Client: What are we starting from, and how does it sit?

Consultant: An antibody Fv against a Sel1 repeat family protein from an unclassified Sphingomonas. Every structure and binding change here is computed, not measured.

Client: The target sequence is: MHSGDEGLRWLDLGIRYSSGTDDTRIDLVEAHKWFNLAAMSGLDTAQEWRSEIATDMTARQIAQAQKAARAFVAMGARVN

The starting design is: VH: QVQLQESGPGLVKPSETLSLTCTVSGYSDTSKLSLNWIRQPFGKGLEWMGYINPDDSTKFNPSLKNRVTISRDTSKNQFSLKLSSVTAADTAVYYCARLFPLSRRNYWGQGTTVTVSS VL: DIQMTQSPSSLSASVGDRVTITCRASQDVFKVLNWYQQKPGKAPKLLIYYESYLQSGVPSRFSGSGSGTDYTFTISSLQPEDIATYFCQQSFTFPFTFGGGTKLEIK

Structure prediction before any mutation:
């Protein structure tokens, strides 16, 4: 799959964790992480959506999401 | 719970600047909010005009570039729209809105009608 | 800019009918597409976001589907209170753009 396809999957994950479904609980730390990754792949609206959910998050939660995003990128580089 | 309310003059003369205010209530810290302006000419579709982010960065619809300014006054919980050099084509209902797709973050004001006429 | 072409522009149907409205984007919007209902004199109300997710409090007779450039909004059994204009909107990239709307009336 192209890296652009990964960004779209990440956007979908961000939306699922920020809205919740029967299979996915709302988890803003996860949502922020996935929107951050989608934004890094060039999806401009993911940047706005990350900012929007941050209004309901504490600074600790945002820092946690940022660390998780960095860890994901580092894991992907090593295993790919 | 969060409410948005547009206000401003309903009549603006051609070539002048349209100026509207969006007042936010039911939210404790509007410095962290983004806001969109959308308009709807009578009998026509909706047009996104632009938005402002919490860091005061803006994006505008290219169709309106050079005429649109969006700003924030956090001390008054207000956002402002200015549209310069108006013509009759700018006659519309103007909305301020939060357009994020989550249910608790998609809010629209009731709209305010602005007529551009001599 | 992504142009959103919506059809039909108007539609008349009977209570209980299945109603289908379509929206075509000029390029792929990757399911980042919303549907709004607007009643006369009122602001638009979000019904469906991200192609098929129902907004909280929206009746289950409303649904959305699609992918790529082609999206569909369906009312499974039309009710009298569904008289409105319906709009699609893409949120994939700036500027956000709306379809031209479909005015729905009851016969």
């Amino acid at each position: 799959m192209h890296s652009g396809d990964e960004g779209l999957r990440w956007l979908d994950l961000g939306i699922r964790y920020s809205s919740g479904t029967d299979d996915t609980r709302i988890d803003l730390v996860e949502a922020h992480k996935w929107f951050n990754l989608a934004a890094m792949s060039g999806l401009d609206t993911a940047q706005e959506w990350r900012s929007e959910i941050a209004t309901d998050m504490t600074a600790r939660q945002i820092a946690q999401a940022q660390k998780a995003a960095r860890a994901f990128v580092a894991m992907g580089a090593r295993v790919n | 719970q969060v409410q948005l309310q547009e206000s401003g003059p309903g009549l603006v003369k051609p070539s002048e600047t349209l100026s509207l205010t969006c007042t936010v209530s039911g939210y404790s810290d509007t410095s962290k909010l983004s806001l969109n302006w959308i308009r709807q000419p009578f009998g026509k579709g909706l047009e996104w005009m632009g938005y402002i982010n919490p860091d005061d960065s803006t994006k505008f619809n290219p169709s309106l570039k050079n005429r649109v300014t969006i700003s924030r006054d956090t001390s008054k919980n207000q956002f402002s729209l200015k549209l310069s050099s108006v013509t009759a084509a700018d006659t519309a209902v103007y909305y301020c809105a939060r357009l994020f797709p989550l249910s608790r973050r998609n809010y629209w004001g009731q709209g305010t009608t602005v007529t551009v006429s001599s | 800019d992504i142009q959103m072409t919506q059809s039909p522009s108007s539609l008349s149907a009977s209570v209980g009918d299945r109603v289908t409205i379509t929206c075509r984007a000029s390029q792929d919007v990757f399911k980042v597409l919303n549907w709004y209902q607007q009643k006369p004199g009122k602001a638009p109300k979000l019904l469906i976001y991200y192609e098929s997710y129902l907004q909280s409090g929206v009746p289950s007779r409303f649904s959305g589907s699609g992918s790529g450039t082609d999206y569909t909004f369906t009312i499974s059994s039309l009710q009298p209170e569904d008289i409105a204009t319906y709009f699609c909107q893409q949120s994939f990239t700036f500027p956000f753009t709306f379809g031209g709307g479909t005015k729905l009336e009851i016969k």

Consultant: Numbering is sequential along each chain; residues without an HC or LC label belong to the target. The site is mostly helical. HC CDR3 covers W49, E52 and I53 and reaches D56, while the LC lies against L8, I15 and T45.

Client: Would you expect HC F100T, HC P101Y and HC R105D to destabilise the complex?

Consultant: Yes, it is likely greatly destabilised. No reliable pose emerges. HC F100 and HC P101 originally cover W49, and HC R105 pairs with D56, which an aspartate would probably repel.

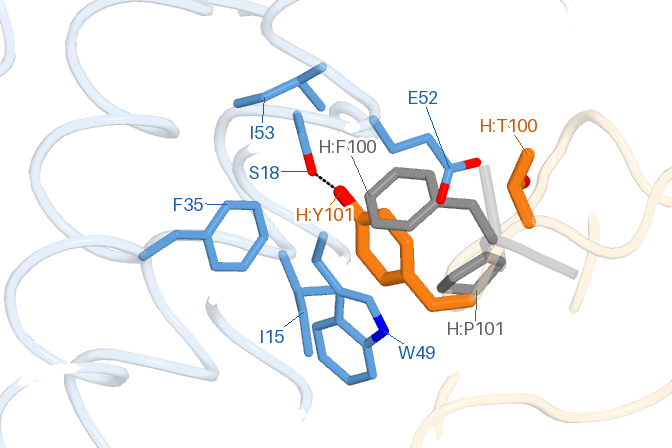
HC P101Y and HC F100T near W49, E52 and I53, with old side chains gray, new ones orange and target residues blue. Only one of the repeated predictions is pictured each time, with dashes for its possible hydrogen bonds; the text counts only contacts that most of the models share.

Client: Do HC N36A, HC R104Y and LC S91N leave binding unchanged?

Consultant: Yes, predicted binding is about the same. The HC positions hardly touch the target, and LC 91 still hydrogen-bonds to T45 through its backbone.

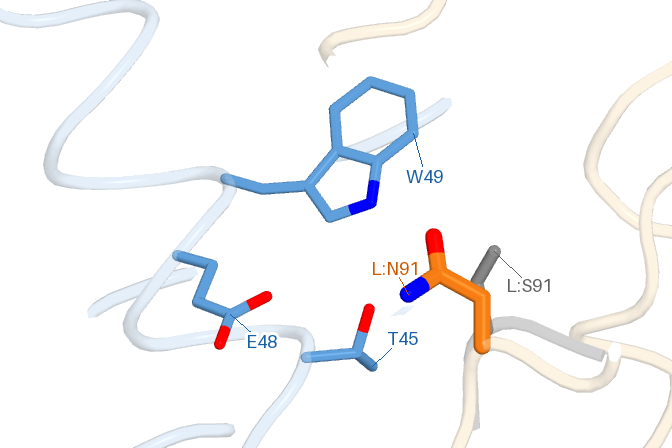
LC S91N beside T45, E48 and W49.

Client: Sort HC F100A with LC T93D: stronger, weaker or no change?

Consultant: Weaker, by prediction. The pose becomes uncertain. Alanine cannot replace the ring against W49, E52 and I53, though adding acid near T45 may also hurt.

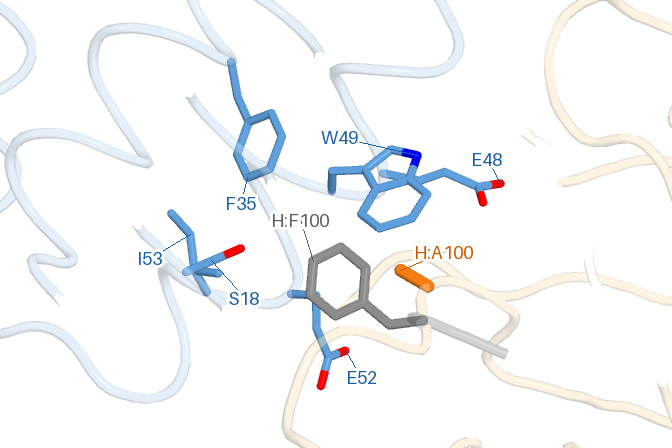
HC F100A near W49, E52 and I53.

Client: Is binding impaired by HC S34I and HC S103R?

Consultant: Not at all; it's predicted to be enhanced. In CDR1, HC I34 swaps a hydrogen bond to E52 for packing. HC 103, previously idle, now lies against L28, bonds to the S18 backbone and forms a salt bridge with D56, plausibly thanks to arginine's reach and charge. This becomes the current lead.

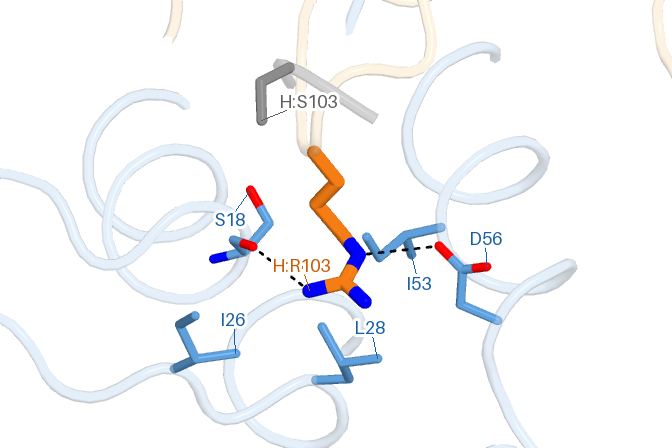
HC S103R among S18, L28 and D56.

Client: If HC I34T, HC R103S, LC F30Y and LC F92I went in, would the complex be more or less stable?

Consultant: Much less stable, as modelled. HC 103 loses its contacts, HC 34 slackens against E52, and LC 92 gives up L43 packing and its T45 bond. LC 30 still rests on L8, so the others look likelier causes.

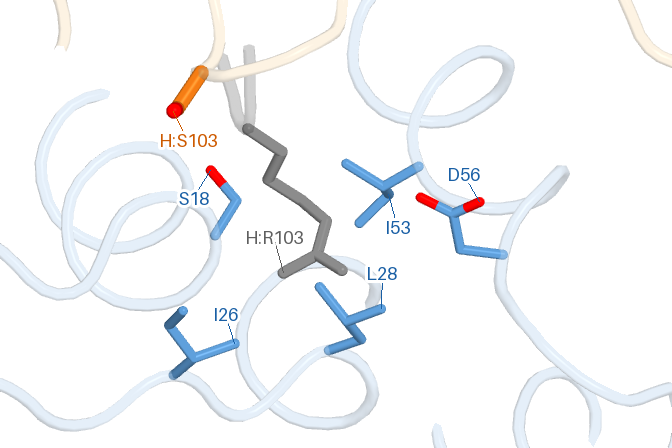
HC R103S near S18, L28 and D56.

Client: Should HC F100K and LC S52R destabilise the complex?

Consultant: Yes, likely by a lot. The lysine pairs with E48 but leaves I53, and neighbouring HC L102 loses I15 and F35. LC 52 stays out of contact. In this setting, the new salt bridge apparently cannot repay the lost packing.

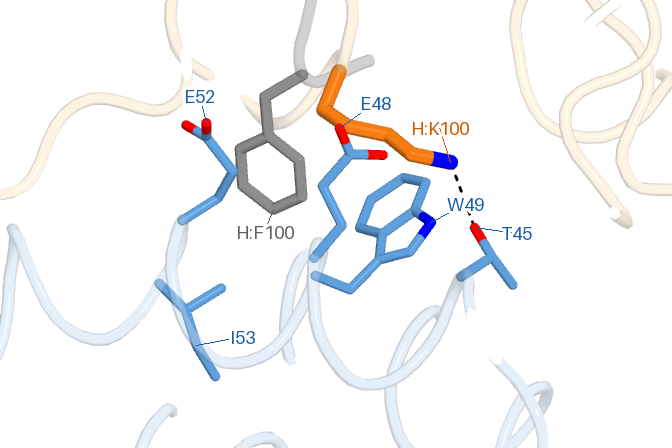
HC F100K near E48, W49 and E52.

Client: Is binding unchanged by HC F100Y and LC S91F?

Consultant: No, predicted binding falls steeply. The tyrosine keeps the old contacts, and LC F91 adds W49 packing, though HC L102 leaves F35. Crowding is possible, but the contacts don't explain a drop this large.

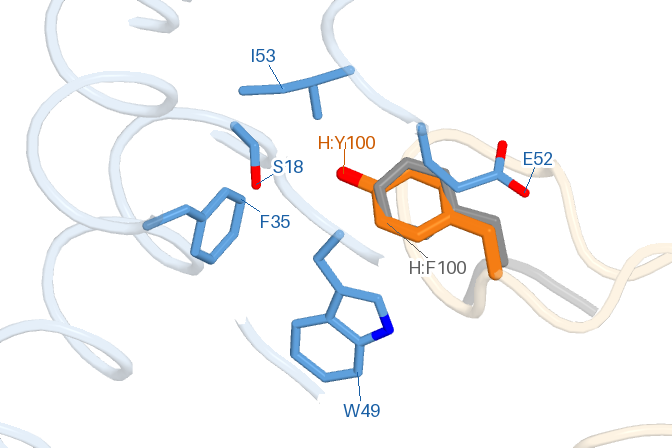
HC F100Y beside W49, E52 and I53.

Client: Which bin for HC S57T, LC V32N and LC F96Y: stronger, weaker or no change?

Consultant: A weaker binder is predicted. LC 32 trades packing on T45 for a hydrogen bond, while LC F92 loses its own bond there, perhaps through competition. The other two positions make little or no contact.

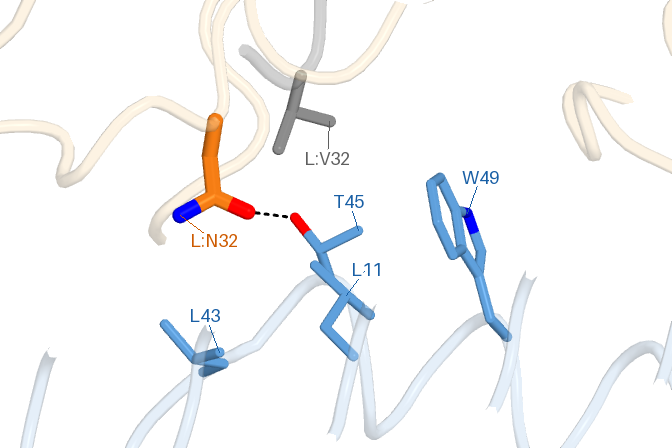
LC V32N near T45 and W49.

Client: Do HC K32Y, HC L102F and HC R103T impair binding?

Consultant: Yes, it's expected to suffer. The new rings add packing on T55 and W49, but threonine only grazes S18. Losing arginine's reach to L28 and D56 probably outweighs those gains.

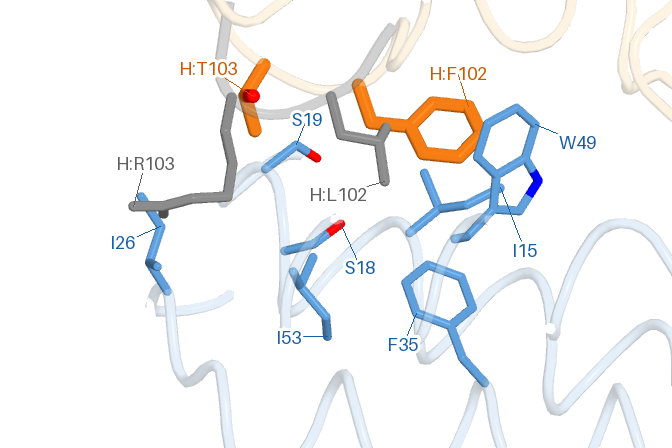
HC L102F and HC R103T near I15, S18, F35 and W49.

Client: With HC I34G, HC P101L and HC R103L, is the complex more or less stable?

Consultant: Less stable, in the prediction. Packing on E52 and W49 fades, and leucine at HC 103 supplies neither the S18 hydrogen bond nor the D56 salt bridge. Any of these losses could contribute.

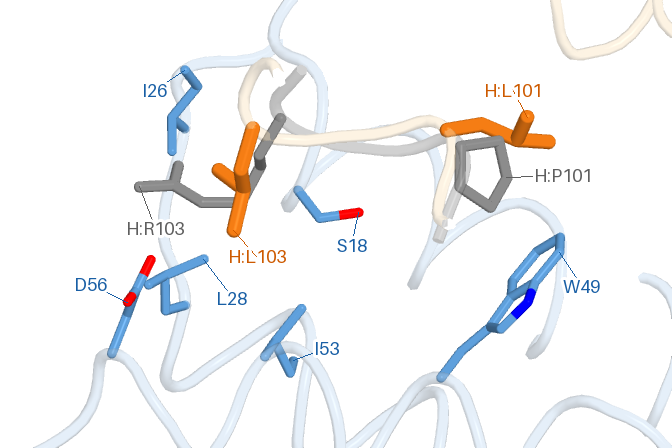
HC R103L and HC P101L near S18, W49 and D56.

Client: Would LC Y50E, LC S91G, LC F94N and LC F96L destabilise the complex?

Consultant: Yes, it is likely destabilised. LC N94 gains a hydrogen bond to E48 and LC 50 still touches I15, but three aromatic rings disappear. Placing glutamate near acidic D12 may also cost something.

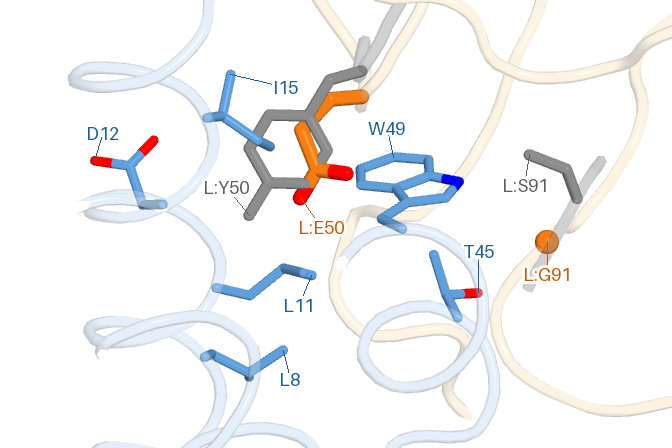
LC Y50E and LC S91G near D12, I15 and T45.

Client: Do HC Y27H, LC Y49H and LC F96L leave binding as it is?

Consultant: Yes, essentially unchanged by prediction. The old residues only brush T55, S19, T21 and E48, so there seems little to lose.

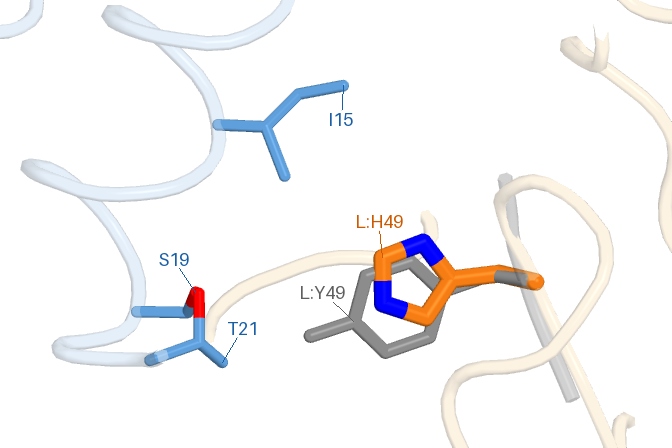
LC Y49H near I15, S19 and T21.

Client: Stronger, weaker or no change for LC Y49N with LC S91E?

Consultant: Far weaker, as computed. Framework position LC 49 loses its faint contact, LC 91 loses its T45 bond, and HC R105 separates from D56. A negative charge beside W49, on this acidic surface, may unsettle the wider interface.

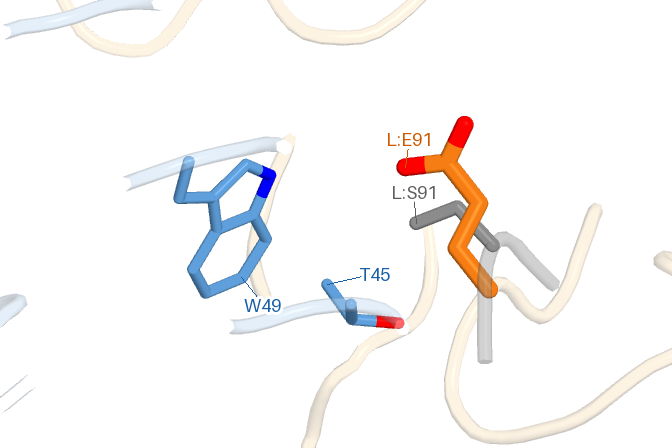
LC S91E beside T45 and W49.

Client: Is binding impaired by LC F30Y, LC V32N and LC Y53T?

Consultant: No, it's predicted to improve, making this design the current lead. LC 30 stays on L8, LC 32 shifts from T45 towards L11 and I15, and LC 53 releases I15 and D22. Meanwhile, LC Y50 bonds to D12 and HC Y51 to E48, so the benefit may be indirect. Two of these mutations appear in earlier, weaker designs, suggesting that context matters.

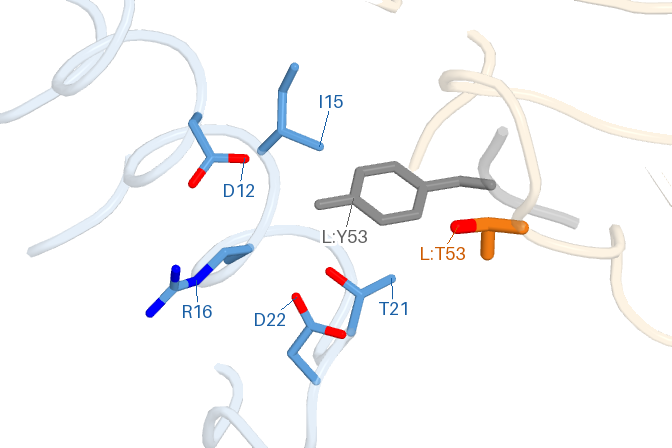
LC Y53T near I15, T21 and D22.

Client: Would HC R105N and LC F92M make the complex more or less stable?

Consultant: Less stable, as modelled. Neutral asparagine gives up the D56 salt bridge. Flexible methionine merely skims L8 and L43, where the ring sits snugly, and the T45 backbone bond goes too.

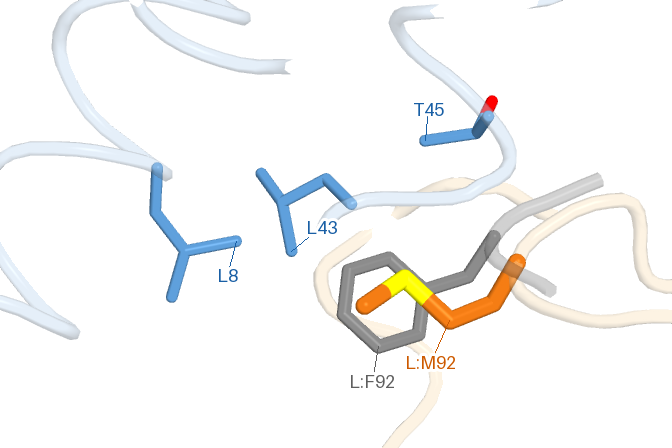
LC F92M near L8, L43 and T45.

Client: Would you expect HC K32N, HC Y51L, HC F100K and LC Y49F to destabilise the complex?

Consultant: No, it is likely stabilised, and this becomes the current lead. HC N32 turns a glancing contact into a bond to the T55 backbone. HC L51 keeps E48 packing while HC N53 takes over the hydrogen bond, and LC F49 settles on I15. HC K100 leaves W49 and I53, this time engaging T55 and D56 rather than E48. That placement may explain the different result, though no mutation is isolated.

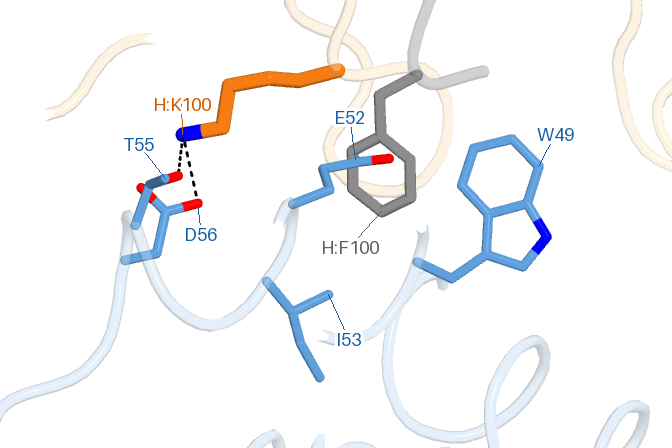
HC F100K near E52, T55 and D56.

Client: Do HC D56G, LC S52R and LC F96Y leave binding unchanged?

Consultant: No, predicted binding goes down. HC 56 makes no contact either way. LC R52 pairs with D22 but approaches positively charged R16. LC 96 moves from T45 and W49 to bond with E48, while HC L51 and HC N53 lose E48. Repulsion or displacement could be responsible.

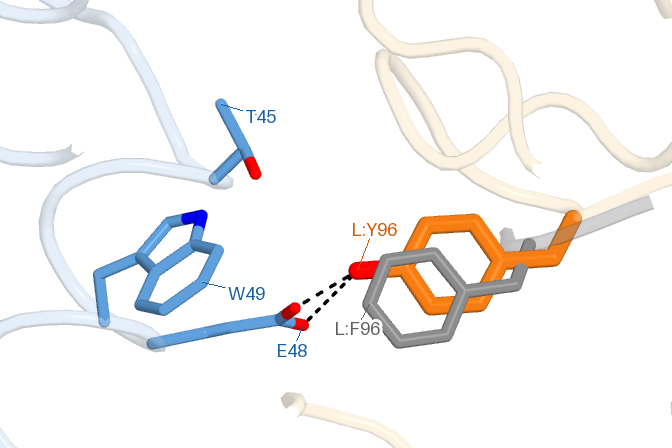
LC F96Y near T45, E48 and W49.

Client: Where do HC D56G, HC S57T and HC R104S fall: stronger, weaker or no change?

Consultant: No real change is predicted. The two CDR2 positions remain peripheral, and HC 104's lost bond to the S19 backbone appears dispensable.

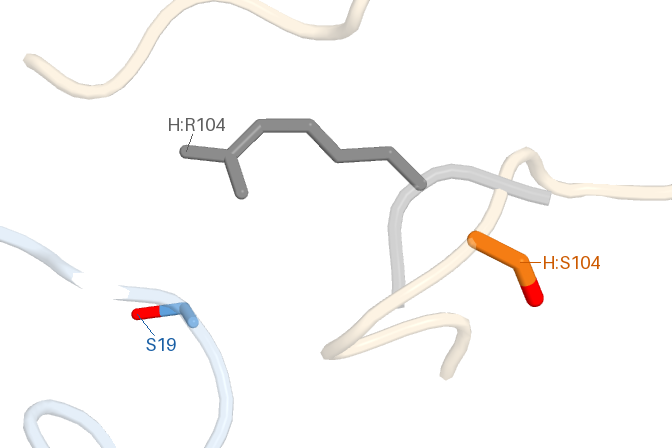
HC R104S near S19.

Client: Which design comes out best?

Consultant: The one carrying HC K32N, S34I, Y51L, F100K and S103R, with LC F30Y, V32N, Y49F and Y53T. It is predicted to bind far better than the start, with a confidently modelled interface.

Its sequence is: VH: QVQLQESGPGLVKPSETLSLTCTVSGYSDTSNLILNWIRQPFGKGLEWMGLINPDDSTKFNPSLKNRVTISRDTSKNQFSLKLSSVTAADTAVYYCARLKPLRRRNYWGQGTTVTVSS VL: DIQMTQSPSSLSASVGDRVTITCRASQDVYKNLNWYQQKPGKAPKLLIFYESTLQSGVPSRFSGSGSGTDYTFTISSLQPEDIATYFCQQSFTFPFTFGGGTKLEIK

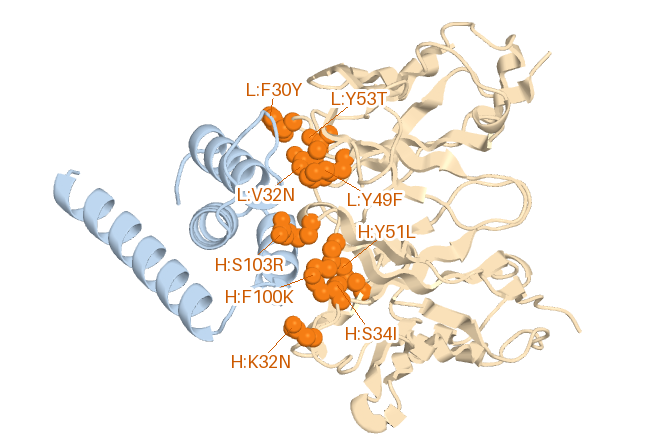
The final complex, with target pale blue, binder pale orange and changed side chains as orange spheres.

Client: So what does this target want from a binder?

Consultant: The predictions favor long, positive side chains around the target's D56: arginine at HC 103 and HC 105, and lysine at HC 100 when its surroundings suit. They also favor nonpolar cover, with HC P101 and HC L102 on W49, HC I34 against E52, aromatics at LC 49 and LC 50 on I15, and LC F92 across L8 and L43. Small polar residues such as HC N32 and LC T53 supply hydrogen bonds at the edges.

They discourage shortening HC 103, replacing LC F92, putting tyrosine at LC 96, and adding acid or a bulky ring at LC 91. Because these mutations always come in groups, each preference remains an inference.